# Tuning a nanobody against myo-inositol monophosphatase

The target is myo-inositol-1(or 4)-monophosphatase from Rhodobacterales.

Target sequence: MQDRLTFIQNLSAEAGALAQDLRSAQGDGFVETKGHQDFVTVADRAVEELIRSRIAEAYPNEHVLGEEAGQSGEGPALWVVDPIDGTANYMRGAPDWAVSIAFVQDGIITHGGICAPDLNIMIWAEKGKGAGSNVGEVALSQCQDPKMALLMLGWSARQTVPGHLEIIGKALEAGMEYRRNGCAVVSLLALALGRAEAYWERQVNAWDVFAMRLILEEAGARIISPDVLSFIPNGGPFLAVVPGVEEEMRAVIGAI

Starting nanobody, numbered sequentially along its chain: EVQLLESGGGEVQPGGSLRLSCAASGFTFDDAAGSWYRQAPGKQREWVSYIPMDGSTLYAESVKGRFTISRDNAKNTLYLQMSSLRAEDTAVYYCAKRMYFESIFLFLRAKFVWGQGTLVTVKP

The predicted pose of the binder on its target:
């Protein structure tokens, strides 16, 4: 079957399994500090090469934008991929990392899927057809009380320490909790599974967020971010929020 | 009981060829991905090649164009054809595969199974 969503589901699972296996092959007992960082680079590249080779086989005239090898060409059909989002967590053996694959046609994200293998979570969506997961219903939190909200925070080089602390301060003053787990995809999947109410980061790349953007839009989340086409070359700010707390969350985050 | 047994290692001159074999029992390769790794003396184990259940194979940059991974489902055997061998290819070569214990979750109970290894020595 040549269905794009099935292709993404199978590919994200294969890529996730390969990343798990590459990490397992390192062993548990001895890791040279220098060799540890070199290994993560090799794993990122191997997983991205797997993803690119599968796409080239199935869709030879379509192009790929990925974190490791950049963009392979130009055209209206673009795959946007992150072989391992959350590489610091992956390197440490922590479970908060994921593979992300999205397909963009003429500036519209039409298909997306993620695989977080250490969490045994897969989530996917096709535009106009809702979202699915292997762990239950994709359903946003119905929270309408900002004091009950959980804000997932990212950190980026474009954010100053005082600016970041101001957002934390405003969230706490509003009665919210916040959490930072070091992986955009895993933070965003918390919204998709009803476990958090918002995600904010000042600067992310397309490959960090495009799959989960589609998934969350299909689930009914509000996305406040630059349009897809302008996001592709440069990334940008990204706020995802459940409808019930959007107004207060925008007040906490400020100008986007 | 899942077992992997490598064979085909030996001594070879630079530029020579060898074919490594990995015989599997307790599962079949036609429903599983396979991999080759190698470990030179004093070095970390490194990935060499990957063969999926379906689709194209992958190779580490250091071996691209010289090594070919394949499988024979009738013999339940994974192969690594090595050519244009160099001194830096000297290592113990391991085949590996992931397998699952009685689990409905693809990843939580996956087990990465190793063979015992086969030594390849490329003479200076």

Every structure and binding outcome here is a prediction, with no experimental measurement behind it.

## 1. P52Y and D54E

With P52Y and D54E in the binder's CDR2 loop, predicted affinity falls sharply. Originally, P52 rests against target R54, which binder D54 only grazes. The variant has no reliable pose to inspect. Both side chains grow, so crowding is plausible, but neither can be singled out.

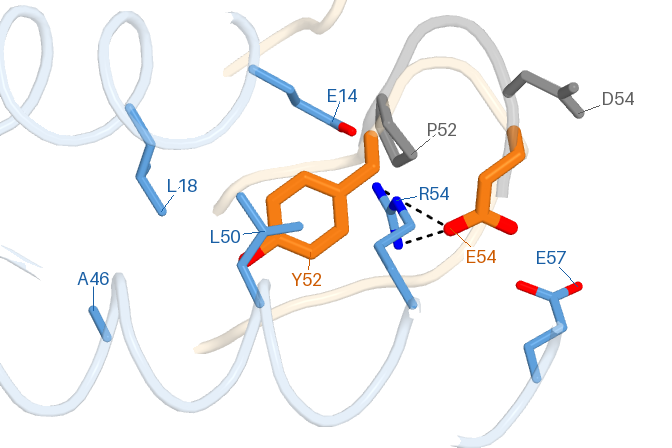
P52Y and D54E near target E14, L50 and R54, with old side chains in gray, new ones in orange and target residues in blue. The close-ups each come from a single predicted structure, whose polar contacts are dashed; the text counts only contacts that most of the models share.

## 2. I104Y

I104Y, in CDR3 of the starting design, is predicted to diminish binding greatly. The isoleucine has no consistent contact with the target, and the variant cannot be placed confidently, so contacts do not explain the loss.

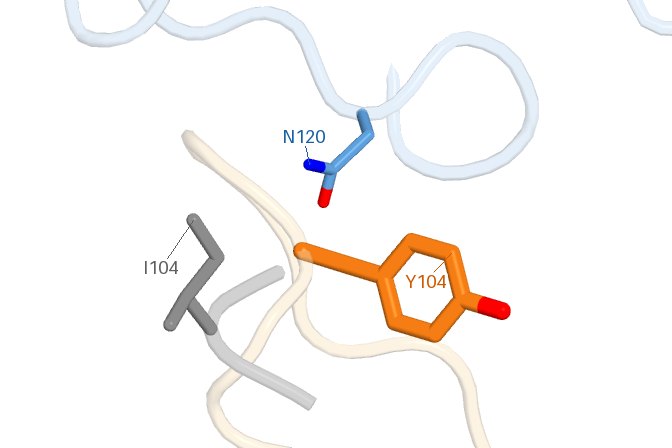
I104Y near target N120, with the variant overlaid on the earlier pose.

## 3. P52S and F107S

Pairing P52S with F107S comes out far behind the starting design in the prediction. Binder F107 lies against target A13, A17, Q20, C115, P117 and N120. A small, polar serine could hardly cover this largely nonpolar patch, which may be why no dependable pose emerges, although P52S could also contribute.

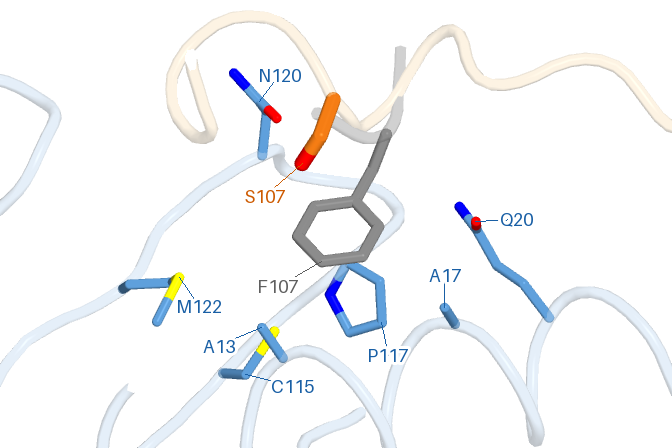
F107S overlaid on the earlier pose, near target A13, A17, C115 and P117.

## 4. F112L

Predicted affinity rises sharply with F112L in CDR3. The phenylalanine touches target D21, S24 and A25, while leucine keeps only D21. Elsewhere, binder I104 now reaches target N10, and binder F105 meets target M122 and W124, though some packing is lost, including binder F107 against target A13.

The smaller side chain may let CDR3 settle into a better fit. This variant becomes the best design so far.

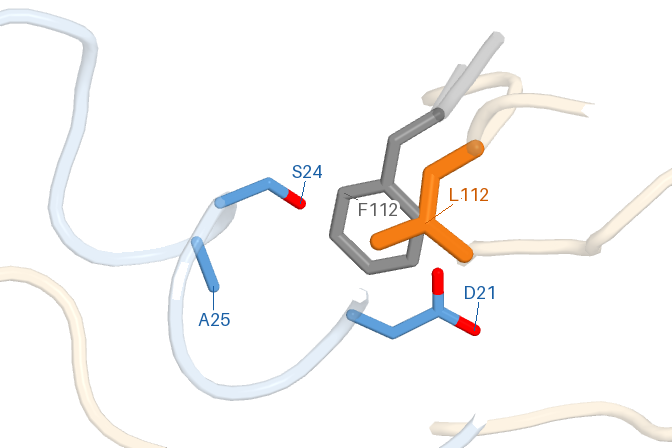
F112L beside target D21, S24 and A25.

## 5. G55N

Adding G55N in CDR2 is expected to hurt binding. Glycine skims target R54 and E57, and asparagine only brushes E57. Binder D54 gains a salt bridge to target R54 but also approaches the like-charged E57. Backbone hydrogen bonds from binder D54 to target R54 and from binder S56 to target E57 disappear. Glycine's flexibility may be what permits those bonds, and it stays.

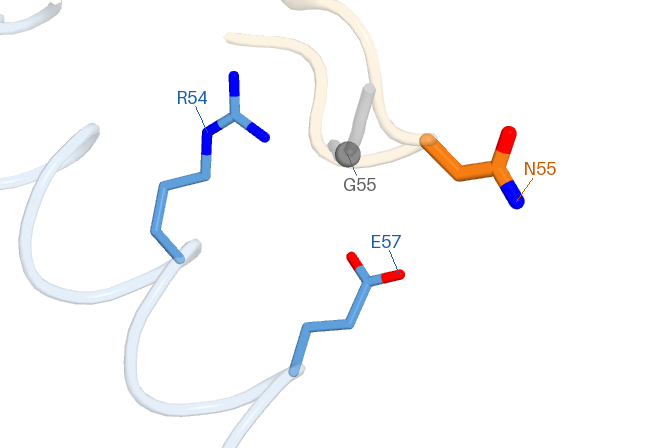
G55N beside target R54 and E57.

## 6. Y50M, G55A, I104Y and F105L

Together, Y50M, G55A, I104Y and F105L cause a large decrease in predicted affinity. In the best design so far, binder Y50 hydrogen-bonds to target E14, I104 touches target N10 and A13, and F105 lies against target M122, W124 and N134. Methionine lacks the tyrosine hydroxyl and leucine lacks an aromatic face, but with no credible pose and several changes, the cause remains open.

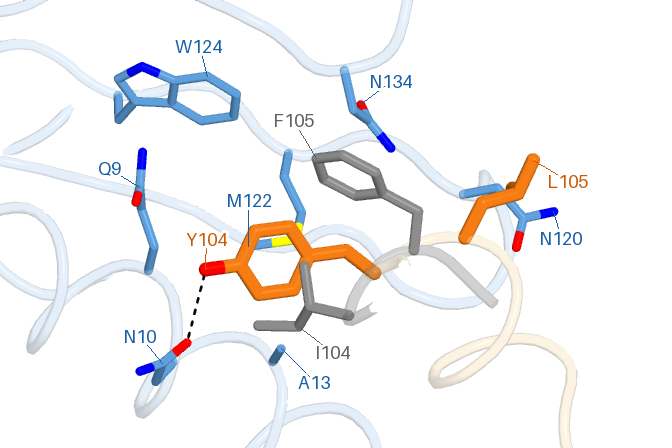
I104Y and F105L near target N10, A13, M122 and W124.

## 7. Y50E

On its own, Y50E sends predicted affinity steeply down. The binder's tyrosine sits against target E14 and L18 and hydrogen-bonds to E14. Glutamate would remove the ring and bring a negative charge toward an acidic residue, a likely reason that the variant finds no convincing binding mode.

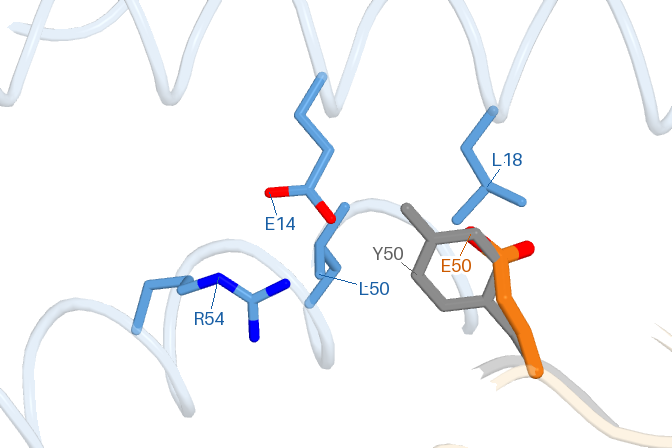
Y50E overlaid on the earlier pose, near target E14 and L18.

## 8. R98K and L112D

The CDR3 pair R98K and L112D is predicted to diminish binding severely. Binder R98 touches target A17, hydrogen-bonds to Q20 and forms a salt bridge with D21, which binder L112 also contacts. The new pose is uncertain. Lysine keeps the charge but may miss arginine's bonding geometry, while aspartate could repel D21.

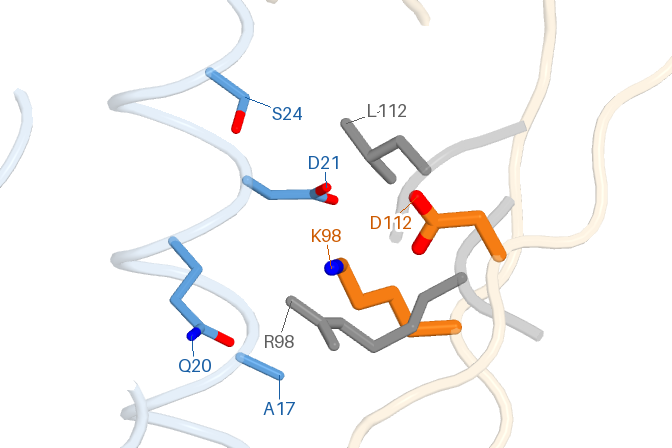
R98K and L112D near target A17, Q20 and D21.

## 9. S56K and L108I

Predicted affinity increases with S56K and L108I. Binder position 56 trades its hydrogen bonds to target E57 for packing against S53. At position 108, isoleucine retains leucine's contacts with target A13, C115 and M122 and adds N120. Binder framework residue W47 also picks up target V42.

Isoleucine's branching may suit this mostly hydrophobic patch, though either substitution could account for the gain. Both are carried forward.

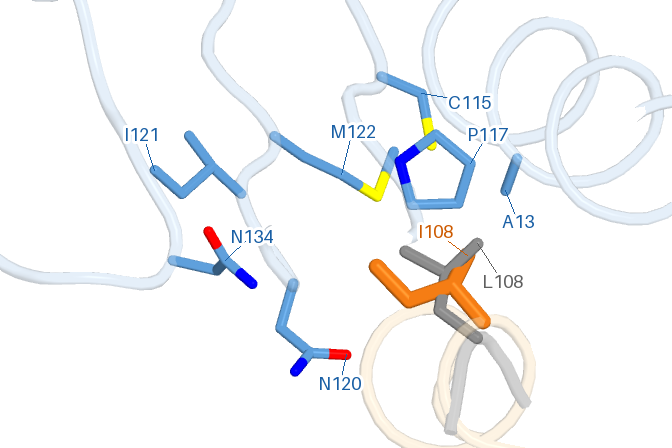
L108I among target A13, C115, N120 and M122.

## 10. F105Q, F107D, I108Y and L112W

A variant carrying F105Q, F107D, I108Y and L112W lands far behind in the prediction. Polar groups replace the binder rings that meet target M122, W124 and N134 (F105) and A17 (F107), while bulky rings replace the aliphatic residues beside target C115 (I108) and D21 (L112). No trustworthy pose results, perhaps through both lost hydrophobic contact and crowding.

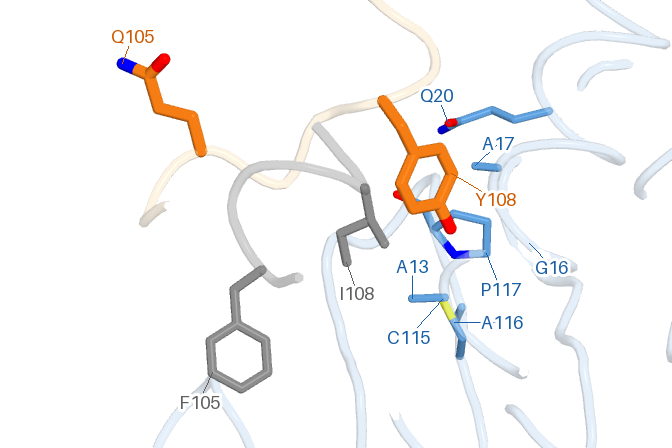
I108Y and F105Q overlaid on the earlier pose, with target A13, A17, C115 and P117.

## 11. F105V

F105V alone lowers predicted affinity. Phenylalanine spans target M122, W124 and N134, whereas valine reaches only N134. Both side chains are hydrophobic, so the ring's reach and broad face appear to matter here. F105 stays.

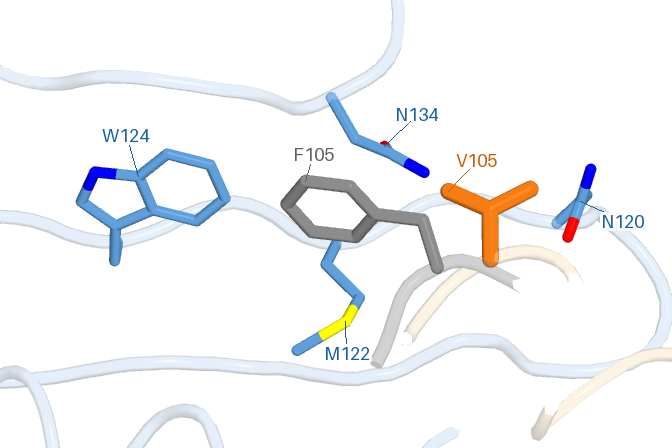
F105V near target M122, W124 and N134.

## 12. D54S and I104Y

Combining D54S with I104Y is expected to hurt binding. Binder position 54 loses its backbone hydrogen bond to target R54, and position 104 shifts from target Q9 and M122 to N10. Binder W47 also leaves target V42. New contacts, from binder R45 to target Q26 and binder I108 to target P117, apparently do not compensate. Tyrosine is a suspect given variant 2, but this pair does not isolate it.

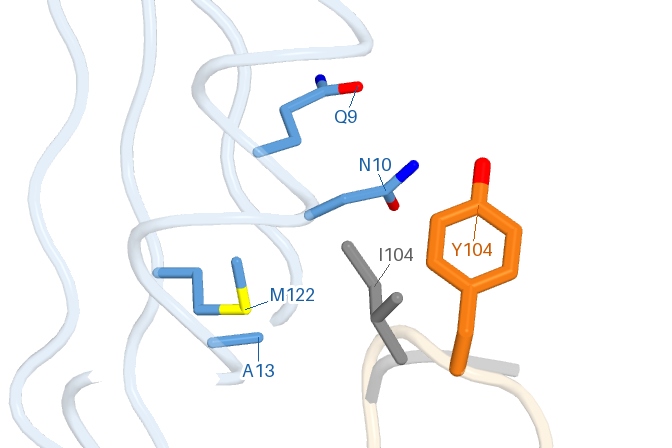
I104Y near target Q9, N10, A13 and M122.

## 13. P52S, D54S, K56T and L112Q

The set P52S, D54S, K56T and L112Q is predicted to boost binding. Binder S52 only grazes target L50, but S54 hydrogen-bonds to target R54 and rests against it, and T56 meets target L50 and R54 in place of lysine's contact with S53. Binder Q112 keeps the contact with target D21.

Binder M53 gains target E14 as Y50 loses its hydrogen bond there, and binder I104 moves from target Q9 and M122 to A13. Short polar side chains may let CDR2 fit the helices more closely, although the credit belongs to the whole set. This becomes the best design so far.

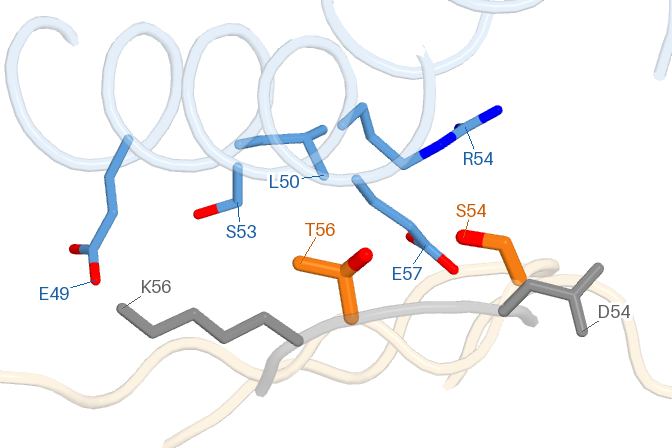
K56T and D54S near target L50, S53 and R54.

## 14. S52T, S54G, L58H and F105Y

Predicted affinity falls heavily with S52T, S54G, L58H and F105Y. Glycine removes the serine side chain beside target R54, histidine replaces a leucine lying against target E49 and L50, and tyrosine adds a hydroxyl to the ring by target M122 and W124. Threonine adds bulk near target L50. Any of these could disturb the fit, and the modelled complex is too uncertain to say which.

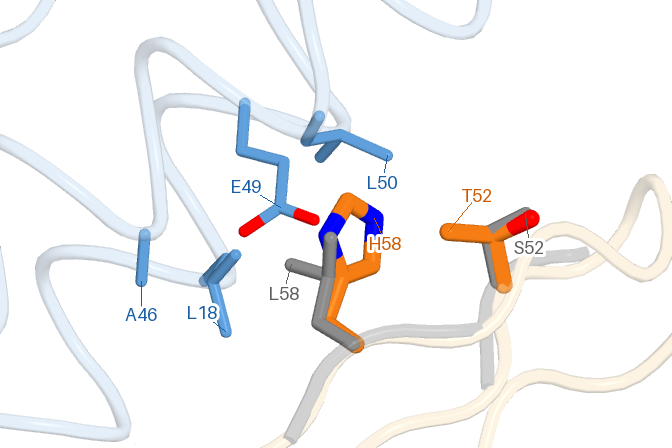
L58H and S52T overlaid on the earlier pose, near target E49 and L50.

## The final design and what this target wants

Variant 13 is the overall best, far ahead of the starting design in predicted affinity. Its net substitutions are P52S, D54S, S56T, L108I and F112Q, and its interface is modelled with confidence.

Final sequence: EVQLLESGGGEVQPGGSLRLSCAASGFTFDDAAGSWYRQAPGKQREWVSYISMSGTTLYAESVKGRFTISRDNAKNTLYLQMSSLRAEDTAVYYCAKRMYFESIFLFIRAKQVWGQGTLVTVKP

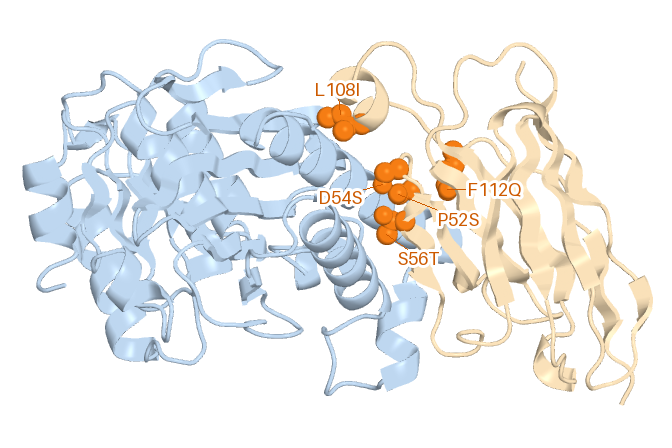
The final complex, with the target in pale blue, the binder in pale orange and side chains that differ from the start as orange spheres.

The predictions favor a hydrophobic CDR3 with particular shapes: phenylalanine at 105 against target M122 and W124, isoleucine at 108 against A13, C115 and M122, isoleucine at 104 by N10 and A13, and phenylalanine at 107 over E14 and A17. Binder R98 supplies a positive partner for target D21. Position 112 does well with a medium-sized, uncharged residue such as leucine or glutamine.

In CDR2, the favored combination has small polar residues at 52, 54 and 56 around target L50 and R54, with glycine at 55. Binder Y50 and L58 cover target L18, E49 and L50, while framework residues Y37, W47 and W114 cover target L22, A25 and A46.

Single substitutions argue against glutamate at binder position 50, asparagine at 55, tyrosine at 104, valine at 105 and phenylalanine at 112. Polar residues at 107 and an acid at 112 also look unfavorable in the predictions, though that evidence comes only from combined changes.